Substitutions in an antibody Fv against a Sphingomonas YdhG-like protein

The binder covers a face of β-strands, and the loops around it, on a YdhG-like domain-containing protein from Sphingomonas. This surface mixes hydrophobic side chains with charged and polar ones.

Target sequence: MCGGTLSGDIAARLADARRLVRAAWPGAVERSLKRSEGQTFLYAASATGAAVLRLVVDPPNLILHFAEGVRLSDPLCLLQGEGRRGRYICLGSPRIRDDGDVSALIHAAVAGMEPGG

Starting Fv: VH: QVQLVQSGAEVKKPGSSVKVSCKASGGIIFSIAISWVRQAPGQGLEWMGWIFHLLEKSNYAQKFQGRVIITADESSNTAYMELNSLKSEDTAVYYCAKLLYFFREDGSGVQFGGMYIWGQGTMVTVSS VL: DIVLTQTPLSLPVSLGDQASISCRSSQSLLDSDGNTYLHWYLQKPGQSPKLLIYKASNRASGVPDRFSGSGSGTDFTLKISRVEAEDLGVYFCSQTLNISSFTFGAGTKLELK

The predicted pose of the binder on its target:
Amino acid sequence: MCGGTLSGDIAARLADARRLVRAAWPGAVERSLKRSEGQTFLYAASATGAAVLRLVVDPPNLILHFAEGVRLSDPLCLLQGEGRRGRYICLGSPRIRDDGDVSALIHAAVAGMEPGG
Amino acid sequence: QVQLVQSGAEVKKPGSSVKVSCKASGGIIFSIAISWVRQAPGQGLEWMGWIFHLLEKSNYAQKFQGRVIITADESSNTAYMELNSLKSEDTAVYYCAKLLYFFREDGSGVQFGGMYIWGQGTMVTVSS
Amino acid sequence: DIVLTQTPLSLPVSLGDQASISCRSSQSLLDSDGNTYLHWYLQKPGQSPKLLIYKASNRASGVPDRFSGSGSGTDFTLKISRVEAEDLGVYFCSQTLNISSFTFGAGTKLELK
Repeated sequence: MCGGTLSGDIAARLADARRLVRAAWPGAVERSLKRSEGQTFLYAASATGAAVLRLVVDPPNLILHFAEGVRLSDPLCLLQGEGRRGRYICLGSPRIRDDGDVSALIHAAVAGMEPGG
Repeated sequence: QVQLVQSGAEVKKPGSSVKVSCKASGGIIFSIAISWVRQAPGQGLEWMGWIFHLLEKSNYAQKFQGRVIITADESSNTAYMELNSLKSEDTAVYYCAKLLYFFREDGSGVQFGGMYIWGQGTMVTVSS
Repeated sequence: DIVLTQTPLSLPVSLGDQASISCRSSQSLLDSDGNTYLHWYLQKPGQSPKLLIYKASNRASGVPDRFSGSGSGTDFTLKISRVEAEDLGVYFCSQTLNISSFTFGAGTKLELK
């Protein structure tokens, strides 16, 4: 189960996650895709750039998805998934010790962009 | 509220193919696990397969392996089910449905808690 | 494939009756995660199925508390404490324990006497 969900809990957790991404990647351009029930926040180097990572809200799940996650340094083996490119973590998972674990993955994703910027 | 809106009814000849669309509104196809289920007239429910775009993963029922192709297109926010080499016994209502999903705490994958939002169904009639 | 056997296939009732529908699985639906992956649906005439109960005993959002699911391993029961007209239709059990092969029971028609 992705986190101990109480009613209303995911909104506060989403706000915290958005702040964490901004802190770990100050230069990120955030784009929001909001629907009546679910939301996705896309993070890229530019307003028209491909998403490097996404915060996905599909209650009860809050997911951080890395578009090129297969290429990320992940020494704590936190990334999940078996896709050709993408990897994800479930925010609130007991496998995540603290915000530092999440920040480290975001930093790795940003560093992976270095050839173009 | 997430809604799944399917393409309209189709009449097909044996040996041809059909492609049914399932457009999501109120939700984002990237993070929606979509299952396809059919129901022949007067009969029960038969699972065909699922796709989960975020996981880059899909599964097909053994009965339909080789005949069914399930895809999702993020730009149109739409999932598709294509059934090839149609036979008269493929006459049915075809449903798409959003799966409730749970990630395992040990990181070993996903489990599904059933199909909680259903499209309106698409009647496909296969006749000569 | 995991075979689900529902009984009865037809259940005539009067409004206000308690109703009980059984689903038996050919193998245990208990996963190593401690959850049981058995679900219940209602399909009213001319409508798409609607999820009532997931993971054996959890009511889906908006489902009245007169519906309850119970059971473990291979034997499961859906109960309706007081049948209302809107509850009439065909009830299906389903399993998702095997994510490569979902299956459904044959259905139980709940109908007026």

All structures and outcomes here are computed, with each substitution judged by how a structure prediction model scores the interface, and nothing is measured. Numbering is sequential along each chain and follows no antibody scheme. Binder residues carry the prefix VH or VL, and residues without a prefix belong to the target.

At the start, VH F30 and VH L54 lie over the target's V56 and H65, while VH F103 rests against I63, Y88 and C90. VH E74 forms a salt bridge with R54, and VH K98 forms one with D58. VH E56 hydrogen-bonds to the loop backbone from R84 to G86.

Round 1. VH L55F, in CDR-H2, gives lower predicted affinity than the starting design, which remains the running best. The phenylalanine lies against the target's Y88 as the leucine does, but neighbouring VH L54 loses touch with that tyrosine. The larger ring may crowd its neighbour without adding a contact of its own.

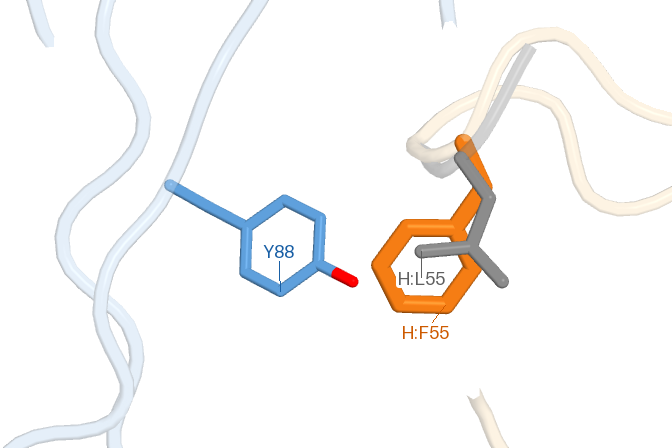
VH L55F beside target Y88, with the old side chain in gray, the new one in orange and the target in blue. The close-ups each come from a single predicted structure, whose polar contacts are dashed; a bond that most other predictions lack is treated as absent in the text.

Round 2. VH L54Q with VH R104L is far inferior by the score and is dropped. VH L54 covers a largely hydrophobic patch of V56, I63, H65 and Y88, whereas VH R104 in CDR-H3 only grazes M1 and Q80. The variant has no reliable predicted placement on the target. A polar amide on that patch is the likelier cause, though the substitutions are not separated.

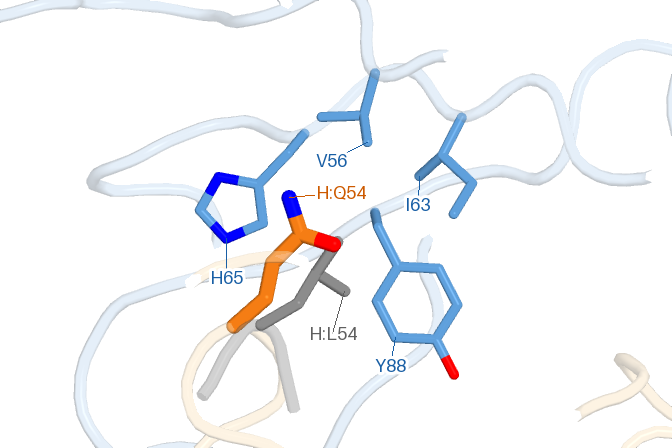
VH L54Q laid onto the earlier design's pose, with target V56, I63, H65 and Y88.

Round 3. With VH I28F and VH Y101V, predicted affinity is higher, and the pair becomes the running best. In CDR-H1, the new ring keeps the isoleucine's contacts with L33, Q39 and T40 and also reaches K34 and G38. In CDR-H3, the valine gives up the tyrosine's hydrogen bond to D58, while its backbone bonds to N61. Either broader coverage of the target loop or less bulk near N61 could account for the gain.

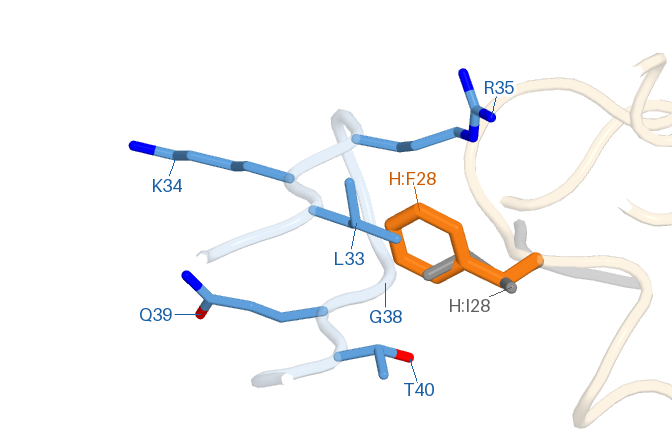
VH I28F with target L33, K34, R35, G38, Q39 and T40.

Round 4. VH S31F and VH R104Q together are inferior by the score and are not kept. The serine touches only V56, and the phenylalanine spreads over R54, V56 and H65. However, VH F30 loses R54 and VH L54 loses V56, so the ring seems to compete for surface already covered. The glutamine remains as peripheral to Q80 as the arginine.

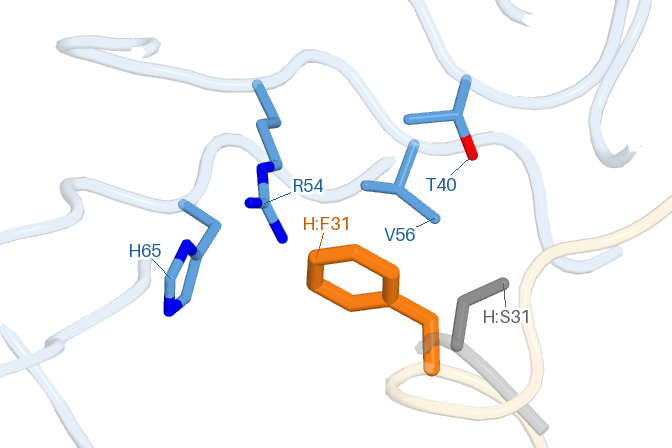
VH S31F with target T40, R54, V56 and H65.

Round 5. VH L54K alone leaves predicted affinity far lower, and the running best stands. The leucine sits against V56, H65 and Y88, but with lysine the model cannot settle on a binding arrangement. This patch probably needs a compact nonpolar side chain, and a positive charge would be costly to bury there.

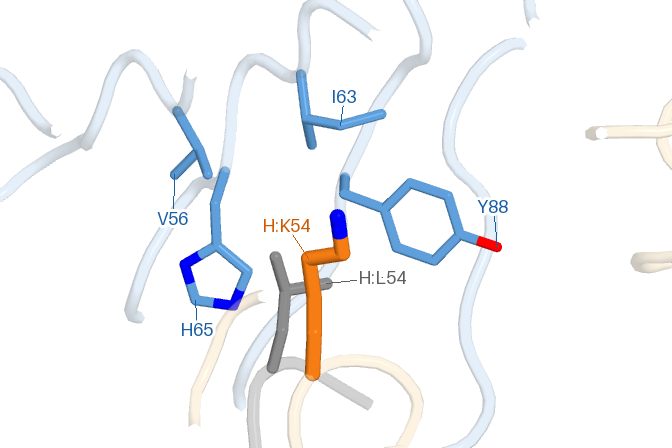
VH L54K with target V56, I63, H65 and Y88.

Round 6. VH I32Y is superior by the score and is carried forward. The isoleucine, in CDR-H1, has no consistent partner on the target, while the tyrosine hydrogen-bonds to the backbone of E37. VH G26 also regains a backbone bond to E37 that is present in the starting design. The longer, hydroxyl-bearing side chain plausibly puts an idle position to use.

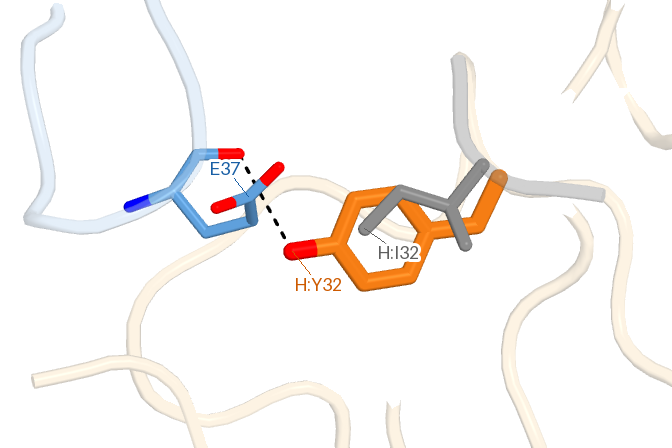
VH I32Y with target E37.

Round 7. VH F102Y leaves predicted affinity about level, so the phenylalanine stays. This CDR-H3 residue only brushes M1, and the tyrosine makes no lasting contact. The added hydroxyl apparently finds no partner at this edge of the interface.

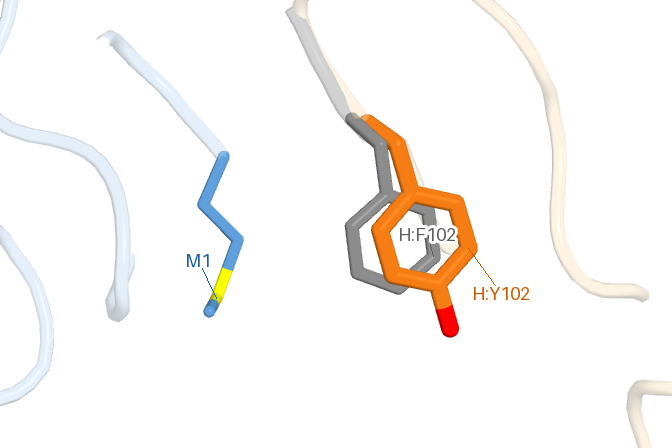
VH F102Y with target M1.

Round 8. Predicted affinity is higher with VH F28Y and VH E105D, and both enter the running best. The tyrosine keeps L33 but leaves the rest of the K34 to Q39 loop for T40, L42 and R54, hydrogen-bonding to the arginine. In CDR-H3, the glutamate only skims M1, S93 and R95, whereas the shorter aspartate hydrogen-bonds to S93 and, through backbone, to R95. Both sites gain polar contacts, so neither can take sole credit.

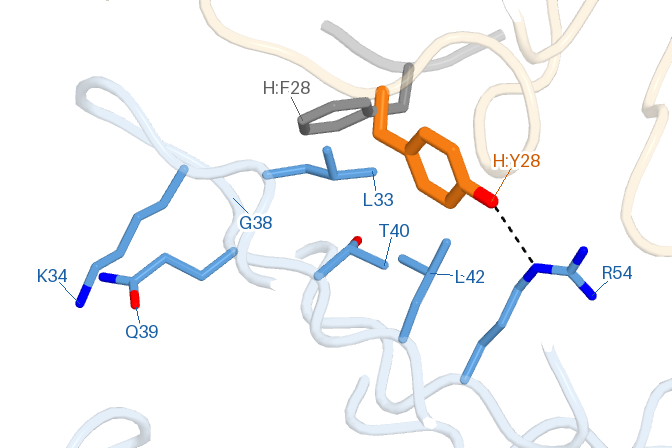
VH F28Y with target L33, K34, G38, Q39, T40, L42 and R54.

Round 9. VH Y28F combined with VH L54M gives much lower predicted affinity, and neither is retained. Without its hydroxyl, the ring loses the bond to R54 and returns to R35, G38 and Q39. The methionine keeps the leucine's backbone bond to H65 and also touches V56 and I63, so its contacts do not explain the drop. The lost hydrogen bond may contribute, as may exchanging a branched side chain for a more flexible one.

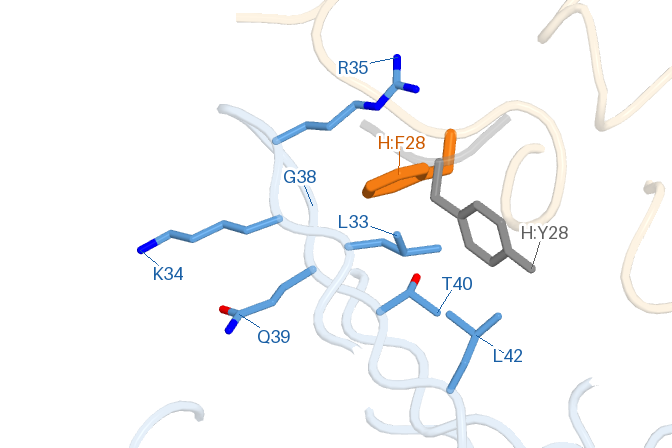
VH Y28F with target L33, K34, R35, G38, Q39, T40 and L42.

Round 10. VH S31D is superior by the score, making it the new running best. The aspartate keeps the serine's contact with V56, hydrogen-bonds to T40 and forms a salt bridge with R54. VH Y28 gives up its own bond to R54, while VH F30 recovers H65 and VH L54 recovers V56. A short carboxylate appears to complement the arginine while leaving room for these hydrophobic neighbours.

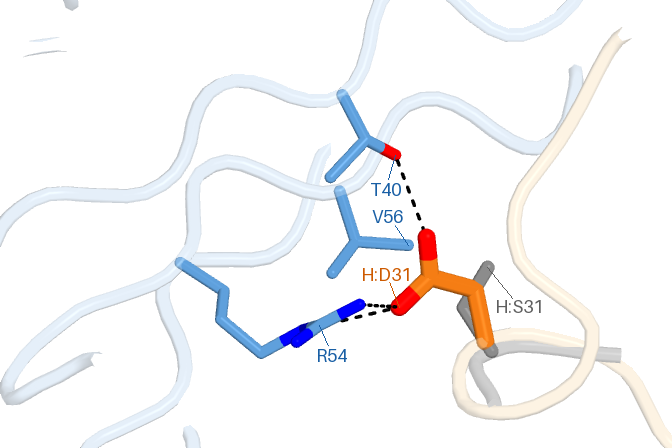
VH S31D with target T40, R54 and V56.

Round 11. For VH D31I with VH L54T, predicted affinity is far lower, and the pair is discarded. The isoleucine still touches V56 but cannot bond to T40 or R54. The smaller, more polar threonine loses V56 and H65 and only grazes Y88. The binder shifts on the target, plausibly because it loses polar and hydrophobic anchors together.

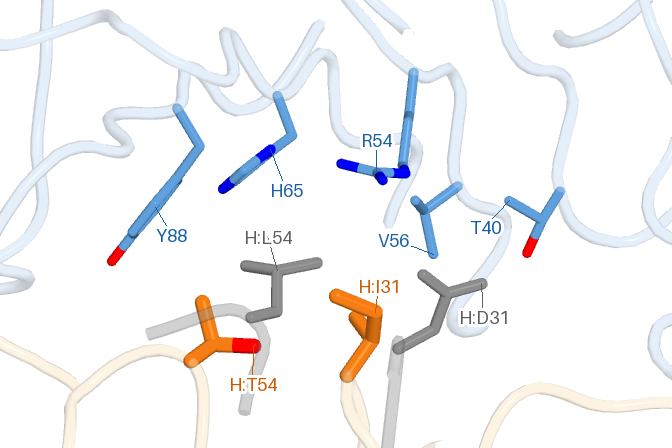
VH D31I and VH L54T with target T40, R54, V56, H65 and Y88.

Round 12. VH L54A plus VH Y116L is markedly inferior by the score, leaving the running best unchanged. The alanine scarcely reaches R54 and H65 and is probably too short to cover the leucine's patch. In CDR-H3, the new leucine trades the tyrosine's faint contact with D58 for one with the target's L6, which VH L100 and VL Y54 now also touch. These additions do not rescue the variant.

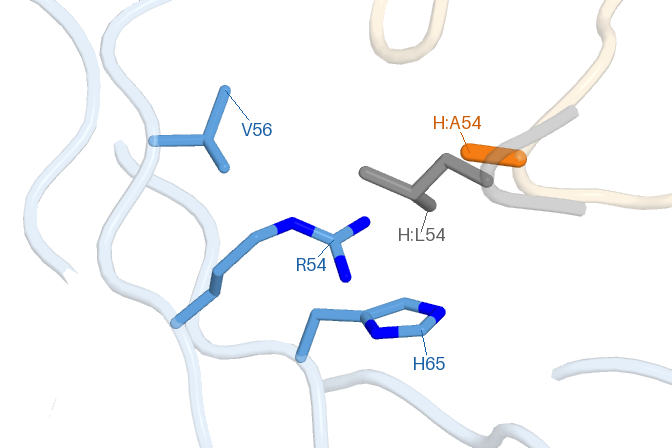
VH L54A with target R54, V56 and H65.

Round 13. VH G107S scores about the same as the running best and is not adopted. The glycine, in CDR-H3, hardly meets Q80, whereas the serine makes a backbone hydrogen bond to it. VH S108 also bonds to G81, and VH K57 forms a salt bridge with E82. Such contacts at the rim may gain little over contact with water.

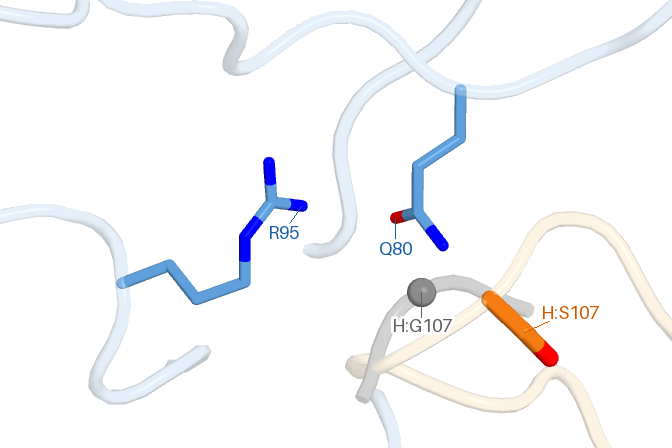
VH G107S with target Q80 and R95.

Round 14. VH D31E with VL L30V yields far lower predicted affinity and is set aside. The glutamate reproduces the aspartate's contacts with T40, V56 and R54, but VH Y28 loses T40 and L42. The VL position, in CDR-L1, has no stable target contact as either residue. The extra methylene may disturb CDR-H1, though the contacts explain little of so large a fall.

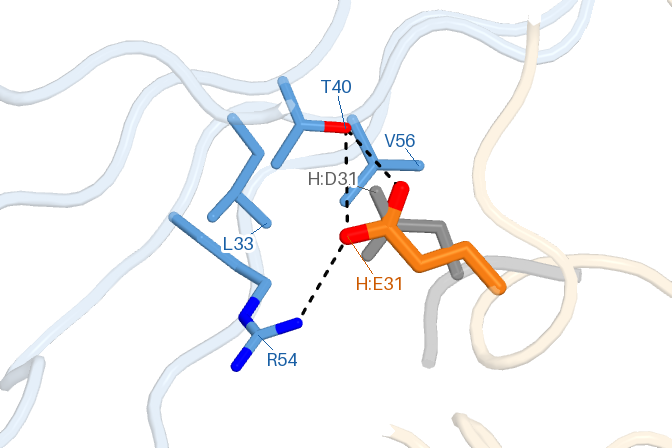
VH D31E with target L33, T40, R54 and V56.

Round 15. With VH Y28I, predicted affinity is essentially unchanged, and the tyrosine is retained. The isoleucine keeps L33 and exchanges T40 and L42 for R35 and S36, while VH G27 and VH S75 gain backbone bonds to R35. With VH D31 present, the position evidently tolerates a nonaromatic residue, perhaps because the aspartate now engages R54.

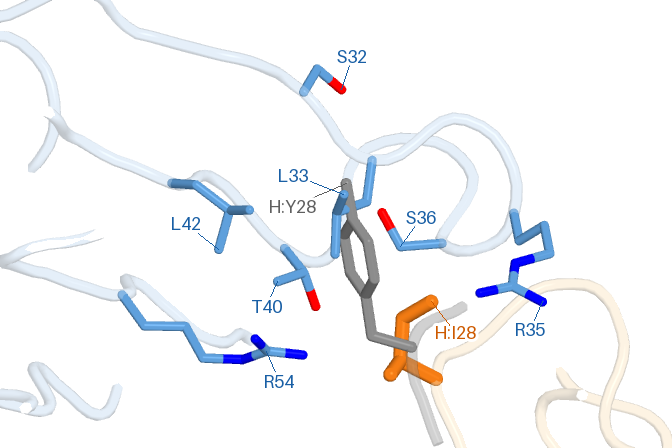
VH Y28I with target S32, L33, R35, S36, T40, L42 and R54.

Round 16. The pairing of VH F102H and VH G107Q is inferior by the score and is not taken forward. In the running best the phenylalanine rests on P60, and the histidine touches M1 instead. The glutamine stays as marginal to Q80 as the glycine. Losing a nonpolar ring against proline could matter, as could losing glycine's flexibility.

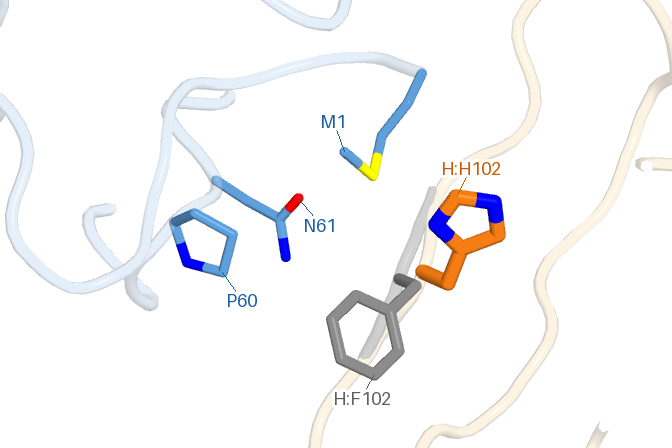
VH F102H with target M1, P60 and N61.

Round 17. When VH D31E accompanies VH L100F, predicted affinity is much lower, and the running best holds. The glutamate keeps T40 and V56 but lacks the salt bridge to R54. In CDR-H3, the leucine only brushes P59, and the phenylalanine only brushes P59 and P60. The glutamate is shared with round 14, which suggests that it is too long here, although it is never tested alone.

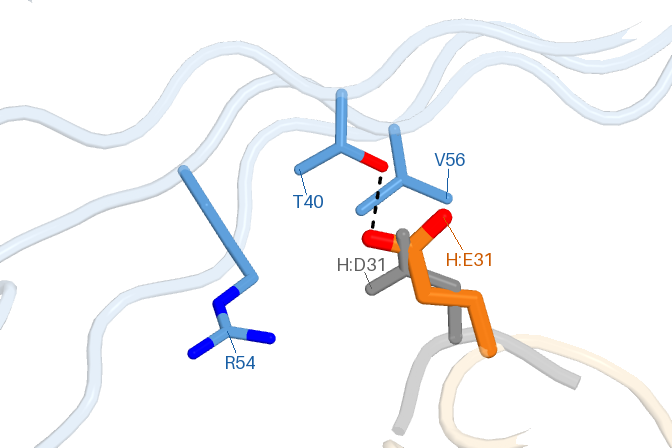
VH D31E with target T40, R54 and V56.

The best design overall comes from round 10 and is far superior to the start by the score, with a confidently predicted interface. It carries VH I28Y, S31D, I32Y, Y101V and E105D, with VL unchanged.

Final Fv: VH: QVQLVQSGAEVKKPGSSVKVSCKASGGYIFDYAISWVRQAPGQGLEWMGWIFHLLEKSNYAQKFQGRVIITADESSNTAYMELNSLKSEDTAVYYCAKLLVFFRDDGSGVQFGGMYIWGQGTMVTVSS VL: DIVLTQTPLSLPVSLGDQASISCRSSQSLLDSDGNTYLHWYLQKPGQSPKLLIYKASNRASGVPDRFSGSGSGTDFTLKISRVEAEDLGVYFCSQTLNISSFTFGAGTKLELK

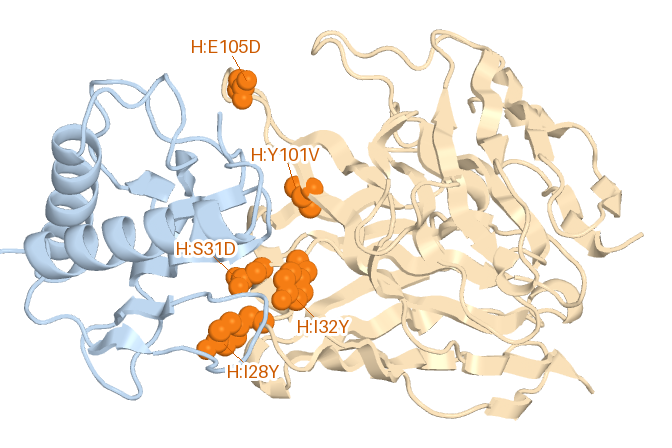
The whole final complex, with the target in pale blue, the binder in pale orange and the side chains that differ from the start as orange spheres.

The predictions favor a binder that covers the target's strands with hydrophobic side chains and pairs the nearby charges. VH F30 and VH L54 cover H65, with the leucine also on V56, while VH L55 meets Y88 and VH F103 spans I63, Y88 and C90. Every variant replacing VH L54 scores far worse, although only lysine is tested alone. R54 favors a short acid at VH 31, which also bonds to T40. The salt bridges from VH E74 to R54 and VH K98 to D58 persist untested, as do the bonds from VH E56 to the R84 to G86 backbone.

Tyrosine is favored at VH 32, where it finally rests against D58, and VH 28 accepts tyrosine or isoleucine beside L33. VH V101 and VH D105 each arrive in a favorable pair, so their own contributions are uncertain, and the aspartate ends up against M1 rather than S93. The predictions argue against replacing VH L54, enlarging VH L55 or putting anything bigger than aspartate at VH 31, and they show no reward for extra polar contacts around Q80.